The binder covered a patch of a bacterial DUF493 domain-containing protein made up of several strands, one face of a helix and a loop near the N-terminus. Much of this surface was hydrophobic, with exposed backbone available for hydrogen bonds. All structures and binding outcomes here were estimated by computation, and none was measured.

Target sequence: MEGRETLIDFPCTYPLKVVGKNTEEFQTEVRSIMAKHVPEPAEVRYSSRTSSGDKYLSLTATFVAQNQEQLTAIYADLAGNKLVLVAL

Starting binder, a 68-residue minibinder: QYNFTAKYLRDEFGMTNMEILQFYLALKFFKKMSKKRKKEFVKVFKEMFPKEYNKALKKYLEKTKKAQ

Predicted starting complex, target first:
């Protein structure tokens, strides 16, 4: 079968959605992870949406992804963080 | 491995390459979560994104019925 590893051309605008409890700590952890992997953290654009009852927050971090290794590292850090319920 | 899954998702669900990459990355790292965390994730996802959850489930069920 095919041995291709990449699905898209980089660099590309990537809308990373992260879900957790609606707390400042959650938002701080997501921003910290992004700053670790994105060369220009100020260029990451954030938007958010809450669940009914405001218990959960969906935070979308939109940034220019440089390569698949960067994305993999971001997802790995998010998955290892107790405040992150899921990244999409 | 995921090459045949990407082709399947593209051909059968009309997913873009970006959507397939997002799905692959999410799935790859979601499998590393404990059973307890995965159960919490499903509960929260259904509550927070009910339309998205039901849309994905419907597409999955339609695919499994589409034997030809």

The binder met the target mainly through its second and third helices. Each mutant was made from the current lead, initially the starting design, and compared with it. All edits were to the binder.

## Mutant 1: position 44

Val44 to Ala was predicted to be harmless, and the lead stayed as it was. From the third helix, valine had reached target Tyr56 and Leu85, whereas the shorter alanine met only Tyr56. Binder Phe49 also lost its contacts with the target's strands, while binder Glu47 picked up Tyr56.

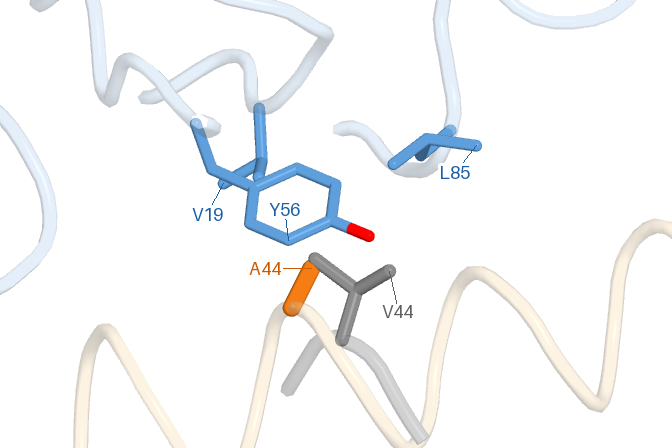
Val44 to Ala with target Val19, Tyr56 and Leu85, showing the old side chain in gray, the new one in orange and target residues in blue. In every panel, a dashed line is a polar contact in that particular model; the description keeps to bonds found in a majority of the models.

## Mutant 2: positions 21 and 24

Leu21 to Thr and Tyr24 to Arg together gave a large predicted gain and were carried forward. Both lay in the second helix. Leucine had rested against target Leu7 and Ile8, and the smaller threonine kept only Ile8. Tyrosine had grazed target Gln68, while arginine brushed Leu7. Binder Ala6 also reached Leu7, so the target's N-terminal loop may have fitted better, but neither edit was tested alone.

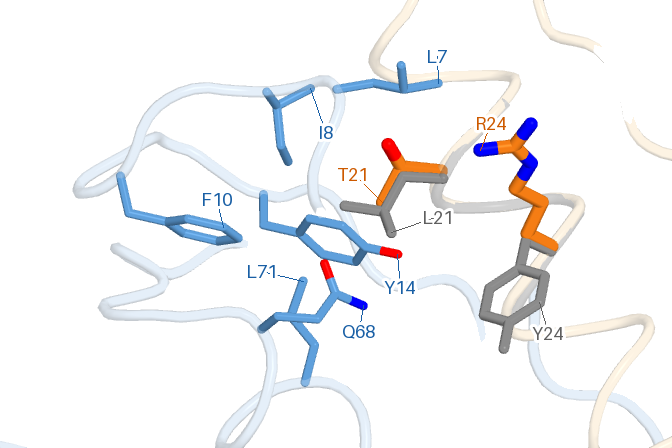
Leu21 to Thr and Tyr24 to Arg with target Leu7, Ile8, Phe10, Tyr14, Gln68 and Leu71.

## Mutant 3: positions 26 and 40

With Ala26 to Ser and Glu40 to Lys, computed binding went up, and this mutant became the current lead. In the second helix, serine kept alanine's contact with target Leu88 and added a hydrogen bond to the backbone of Ala87. In the third, lysine stayed against target Leu85 and added a hydrogen bond to Tyr56. Either new bond could have contributed, since each supplied a polar partner without giving up the existing packing.

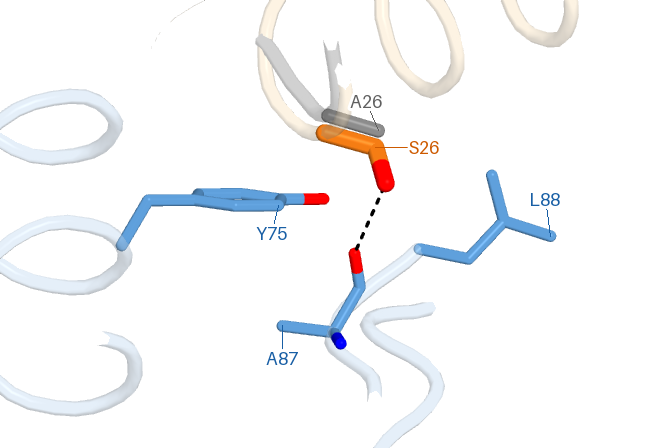
Ala26 to Ser with target Tyr75, Ala87 and Leu88.

## Mutant 4: positions 41 and 47

Phe41 to Tyr with Glu47 to Ile came out behind in the prediction and was dropped. These third-helix positions kept their respective target partners, Val86 and Tyr56, but binder Phe45 lost Val86. The added hydroxyl may have suited that hydrophobic spot poorly, although the isoleucine could also have been responsible.

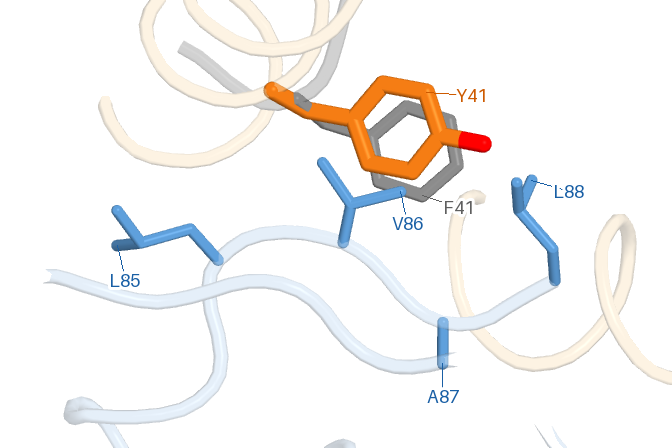
Phe41 to Tyr with target Leu85, Val86, Ala87 and Leu88.

## Mutant 5: positions 24 and 41

Arg24 to Lys plus Phe41 to Arg was far inferior by the score, leaving the lead unchanged. Lys24 gave up arginine's light touch on target Leu7. Arg41 still met target Val86 and hydrogen-bonded to the backbone of Ala87, but binder Phe45 lost Val86 and binder Lys40 lost its bond to Tyr56. A charge among hydrophobic side chains was a plausible cost, though the edits were not separated.

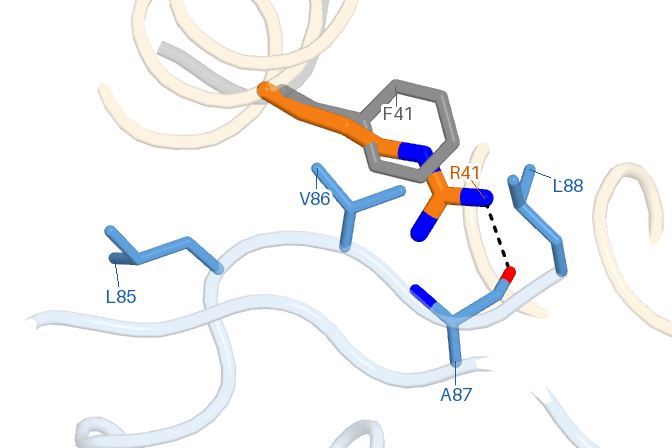
Phe41 to Arg with target Leu85, Val86, Ala87 and Leu88.

## Mutant 6: position 48

Met48 to Phe brought a large predicted loss and was not kept. At the end of the third helix, methionine had lain across target Val19, Ser51, Tyr56 and Ser58. The ring retained these and added Arg49 and Thr50, while its backbone hydrogen bond moved from target Arg49 to Lys17. Binder Arg37 and Lys40 lost their bonds to target Ala79 and Tyr56, suggesting that this lead shifted to accommodate the ring.

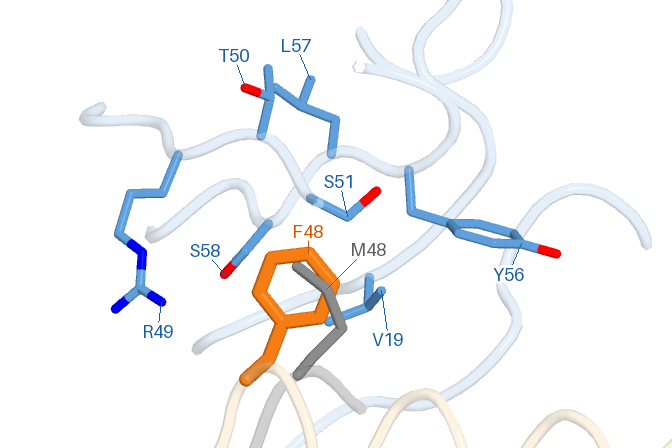
Met48 to Phe with target Val19, Arg49, Thr50, Ser51, Tyr56, Leu57 and Ser58.

## Mutant 7: position 52

Glu52 to Ile made no real difference to computed binding, so the lead stood. This fourth-helix glutamate had only skimmed target Lys17 and Leu88, and isoleucine found no lasting partner. Its charge appeared to matter little at this edge.

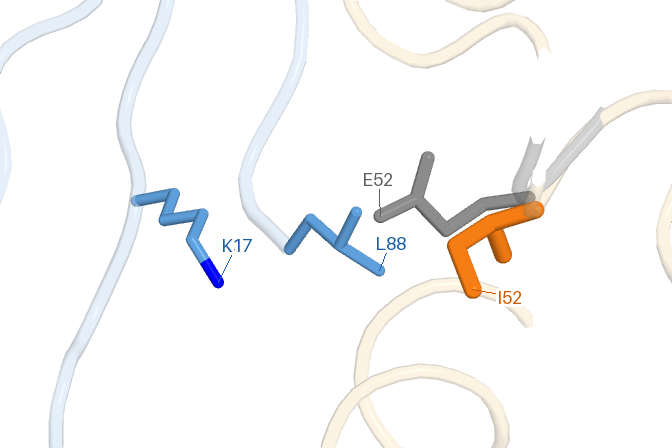
Glu52 to Ile with target Lys17 and Leu88.

## Mutant 8: positions 23 and 29

The pair Phe23 to Tyr and Phe29 to Trp was predicted to be very harmful and was discarded. Position 23 lost its faint contact with target Leu88, while Trp29 met Tyr75, Ala76 and Ala79 on the target helix, as phenylalanine had. Binder Met18, Gln22 and Phe45 all lost contacts. Extra bulk on the second helix may have disturbed the fit, but either edit could have done so.

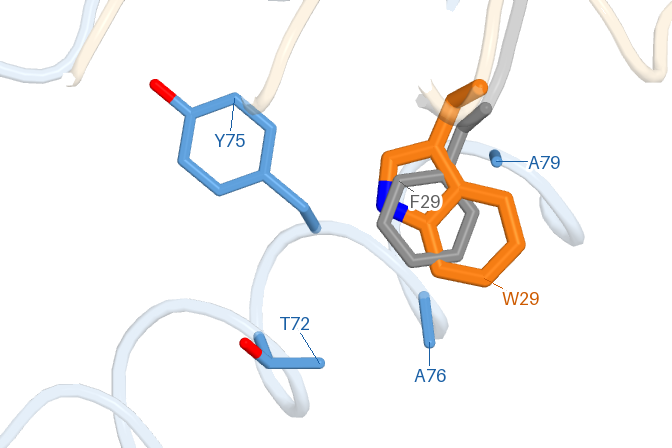
Phe29 to Trp with target Thr72, Tyr75, Ala76 and Ala79.

## Mutant 9: position 6

Ala6 to Leu came out level in the prediction and was not adopted. From the first helix, both residues touched target Leu7, and the longer side chain found nothing further.

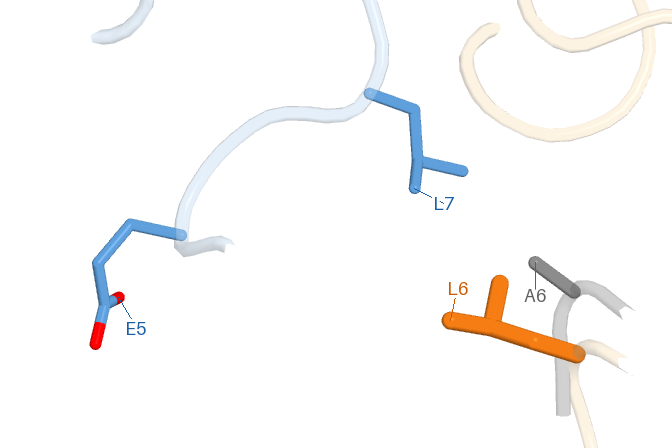
Ala6 to Leu with target Glu5 and Leu7.

## Mutant 10: position 26

Computed binding went down sharply with Ser26 to Pro, and serine was retained. Proline contacted target Tyr75, Ala87 and Leu88 but could not donate the hydrogen bond to Ala87. It also tends to distort helices, which may explain why binder Met18 and Gln22, on the same helix, lost target Pro15 and Leu88.

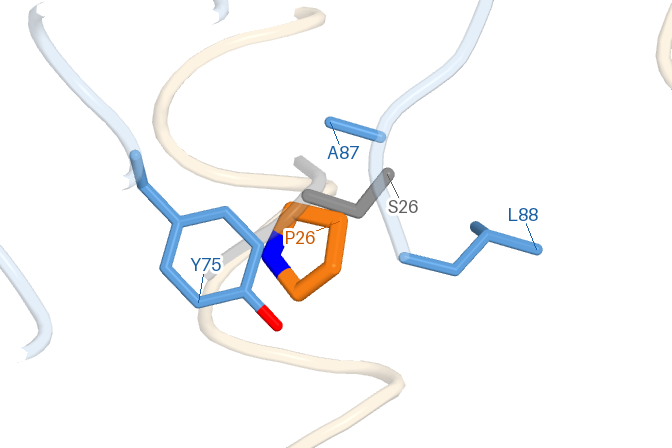
Ser26 to Pro with target Tyr75, Ala87 and Leu88.

## Mutant 11: position 45

Phe45 to Tyr was neutral by the score, and the current lead remained. Both rings reached from the third helix to target Val86 and Leu88, so the hydroxyl apparently had room but added nothing.

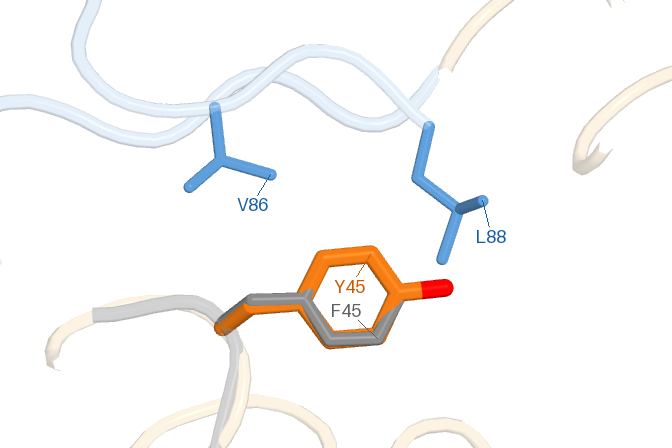
Phe45 to Tyr with target Val86 and Leu88.

## Mutant 12: positions 24 and 45

Arg24 to Met combined with Phe45 to Met was predicted to be harmless but did not replace the lead. Met24 lost the marginal contact with target Leu7, while Met45 covered Val86 and Leu88 as the ring had. Neither the charge at 24 nor an aromatic at 45 seemed essential.

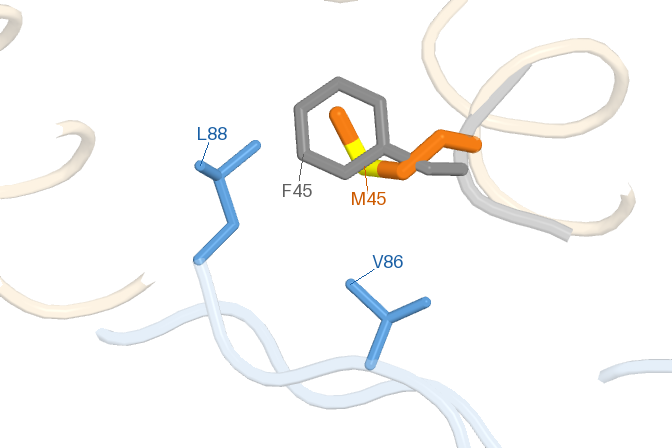
Phe45 to Met with target Val86 and Leu88.

## Mutant 13: position 53

Tyr53 to Leu came out ahead in the prediction and became the current lead. Tyrosine, in the fourth helix, had made no consistent contact with the target, and leucine only just reached Leu88. Binder Lys40 also came near the like-charged target Lys55. These contacts did not explain the gain.

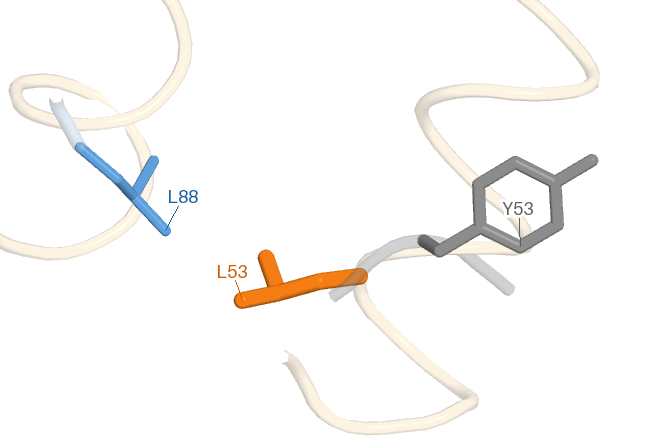
Tyr53 to Leu with target Leu88.

## Mutant 14: position 29

Phe29 to Glu left computed binding about the same and was not taken forward. Glutamate lost target Thr72 but still lay against Tyr75, Ala76 and Ala79, presumably through its methylene groups. This part of the target helix evidently did not require a ring.

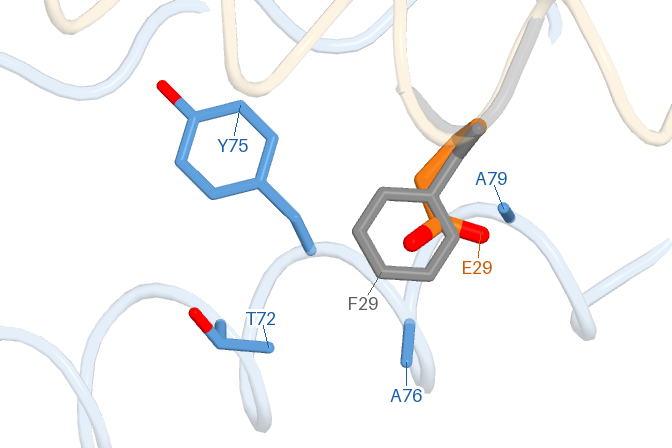
Phe29 to Glu with target Thr72, Tyr75, Ala76 and Ala79.

## Mutant 15: position 41

Phe41 to Met fell far behind in the prediction, so phenylalanine stayed. Methionine still touched target Val86, but binder Phe29 and Arg37 lost target Ala79, and binder Phe30 moved against Leu78, Ala79 and Val84. Since a hydrophobic substitute was not enough, the shape of the phenyl ring probably helped to seat the binder.

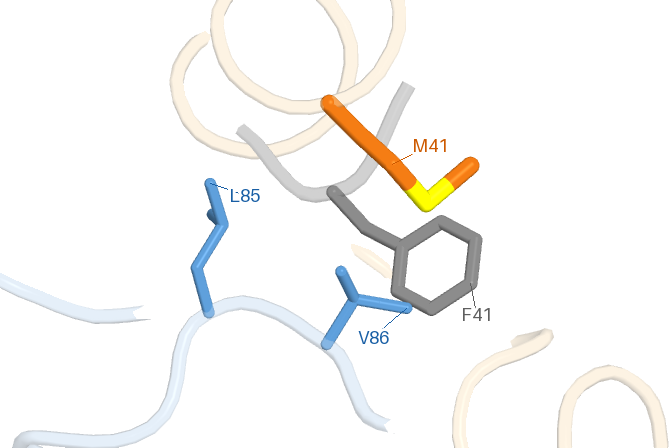
Phe41 to Met with target Leu85 and Val86.

## Mutant 16: positions 29 and 48

Phe29 to Glu together with Met48 to Phe was predicted to be neutral, and the lead was kept. Glu29 again gave up target Thr72. Phe48 added target Arg49, Thr50 and Leu57 to methionine's packing partners and this time preserved the backbone bond to Arg49. The ring's earlier cost therefore seemed to depend on context, with Glu29, Leu53 or both perhaps allowing it to fit.

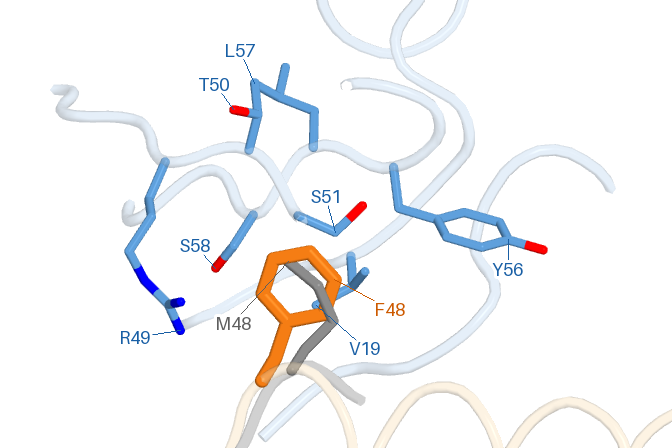
Met48 to Phe with target Val19, Arg49, Thr50, Ser51, Tyr56, Leu57 and Ser58.

## The resulting design

Mutant 13 was the best overall, far superior to the start by the score, with a confidently predicted interface. It carried Leu21 to Thr, Tyr24 to Arg, Ala26 to Ser, Glu40 to Lys and Tyr53 to Leu. In its model, binder Arg24 formed a salt bridge with target Glu5.

Final sequence: QYNFTAKYLRDEFGMTNMEITQFRLSLKFFKKMSKKRKKKFVKVFKEMFPKELNKALKKYLEKTKKAQ

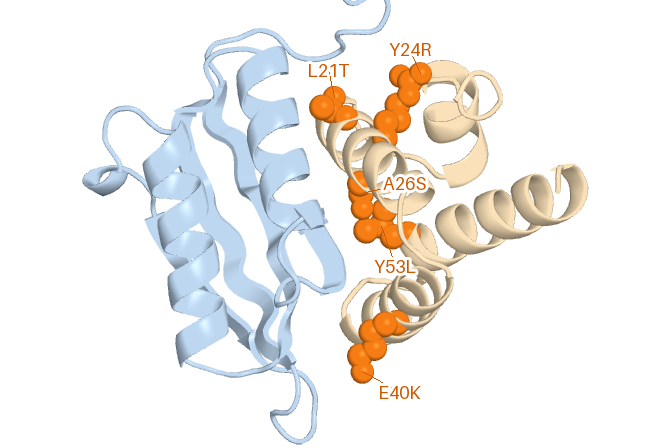
The whole final complex, with the target in pale blue, the binder in pale orange and side chains that differ from the start as orange spheres.

## What the target wanted

The predictions favored hydrophobic cover over target Val86 and Leu88, with phenylalanine at binder position 41 and phenylalanine, tyrosine or methionine at 45. They also favored small residues at 21 and 26, with Ser26 bonding to the backbone of target Ala87, along with Arg24, Lys40 beside target Tyr56, and Leu53. Only Leu53 was introduced alone. Met48 was the safer choice against the target's strands. Binder Asn17, Gln22 and Arg37 held target backbone, and Met18 and Leu25 supplied packing, though none was varied.

The predictions argued against replacing Phe41, placing proline at 26, or combining Tyr23 with Trp29. Positions 6, 44 and 52 tolerated the edits tried, and 29 accepted glutamate. Extra contacts at an edited position were no guarantee of a predicted gain, especially when contacts elsewhere were lost.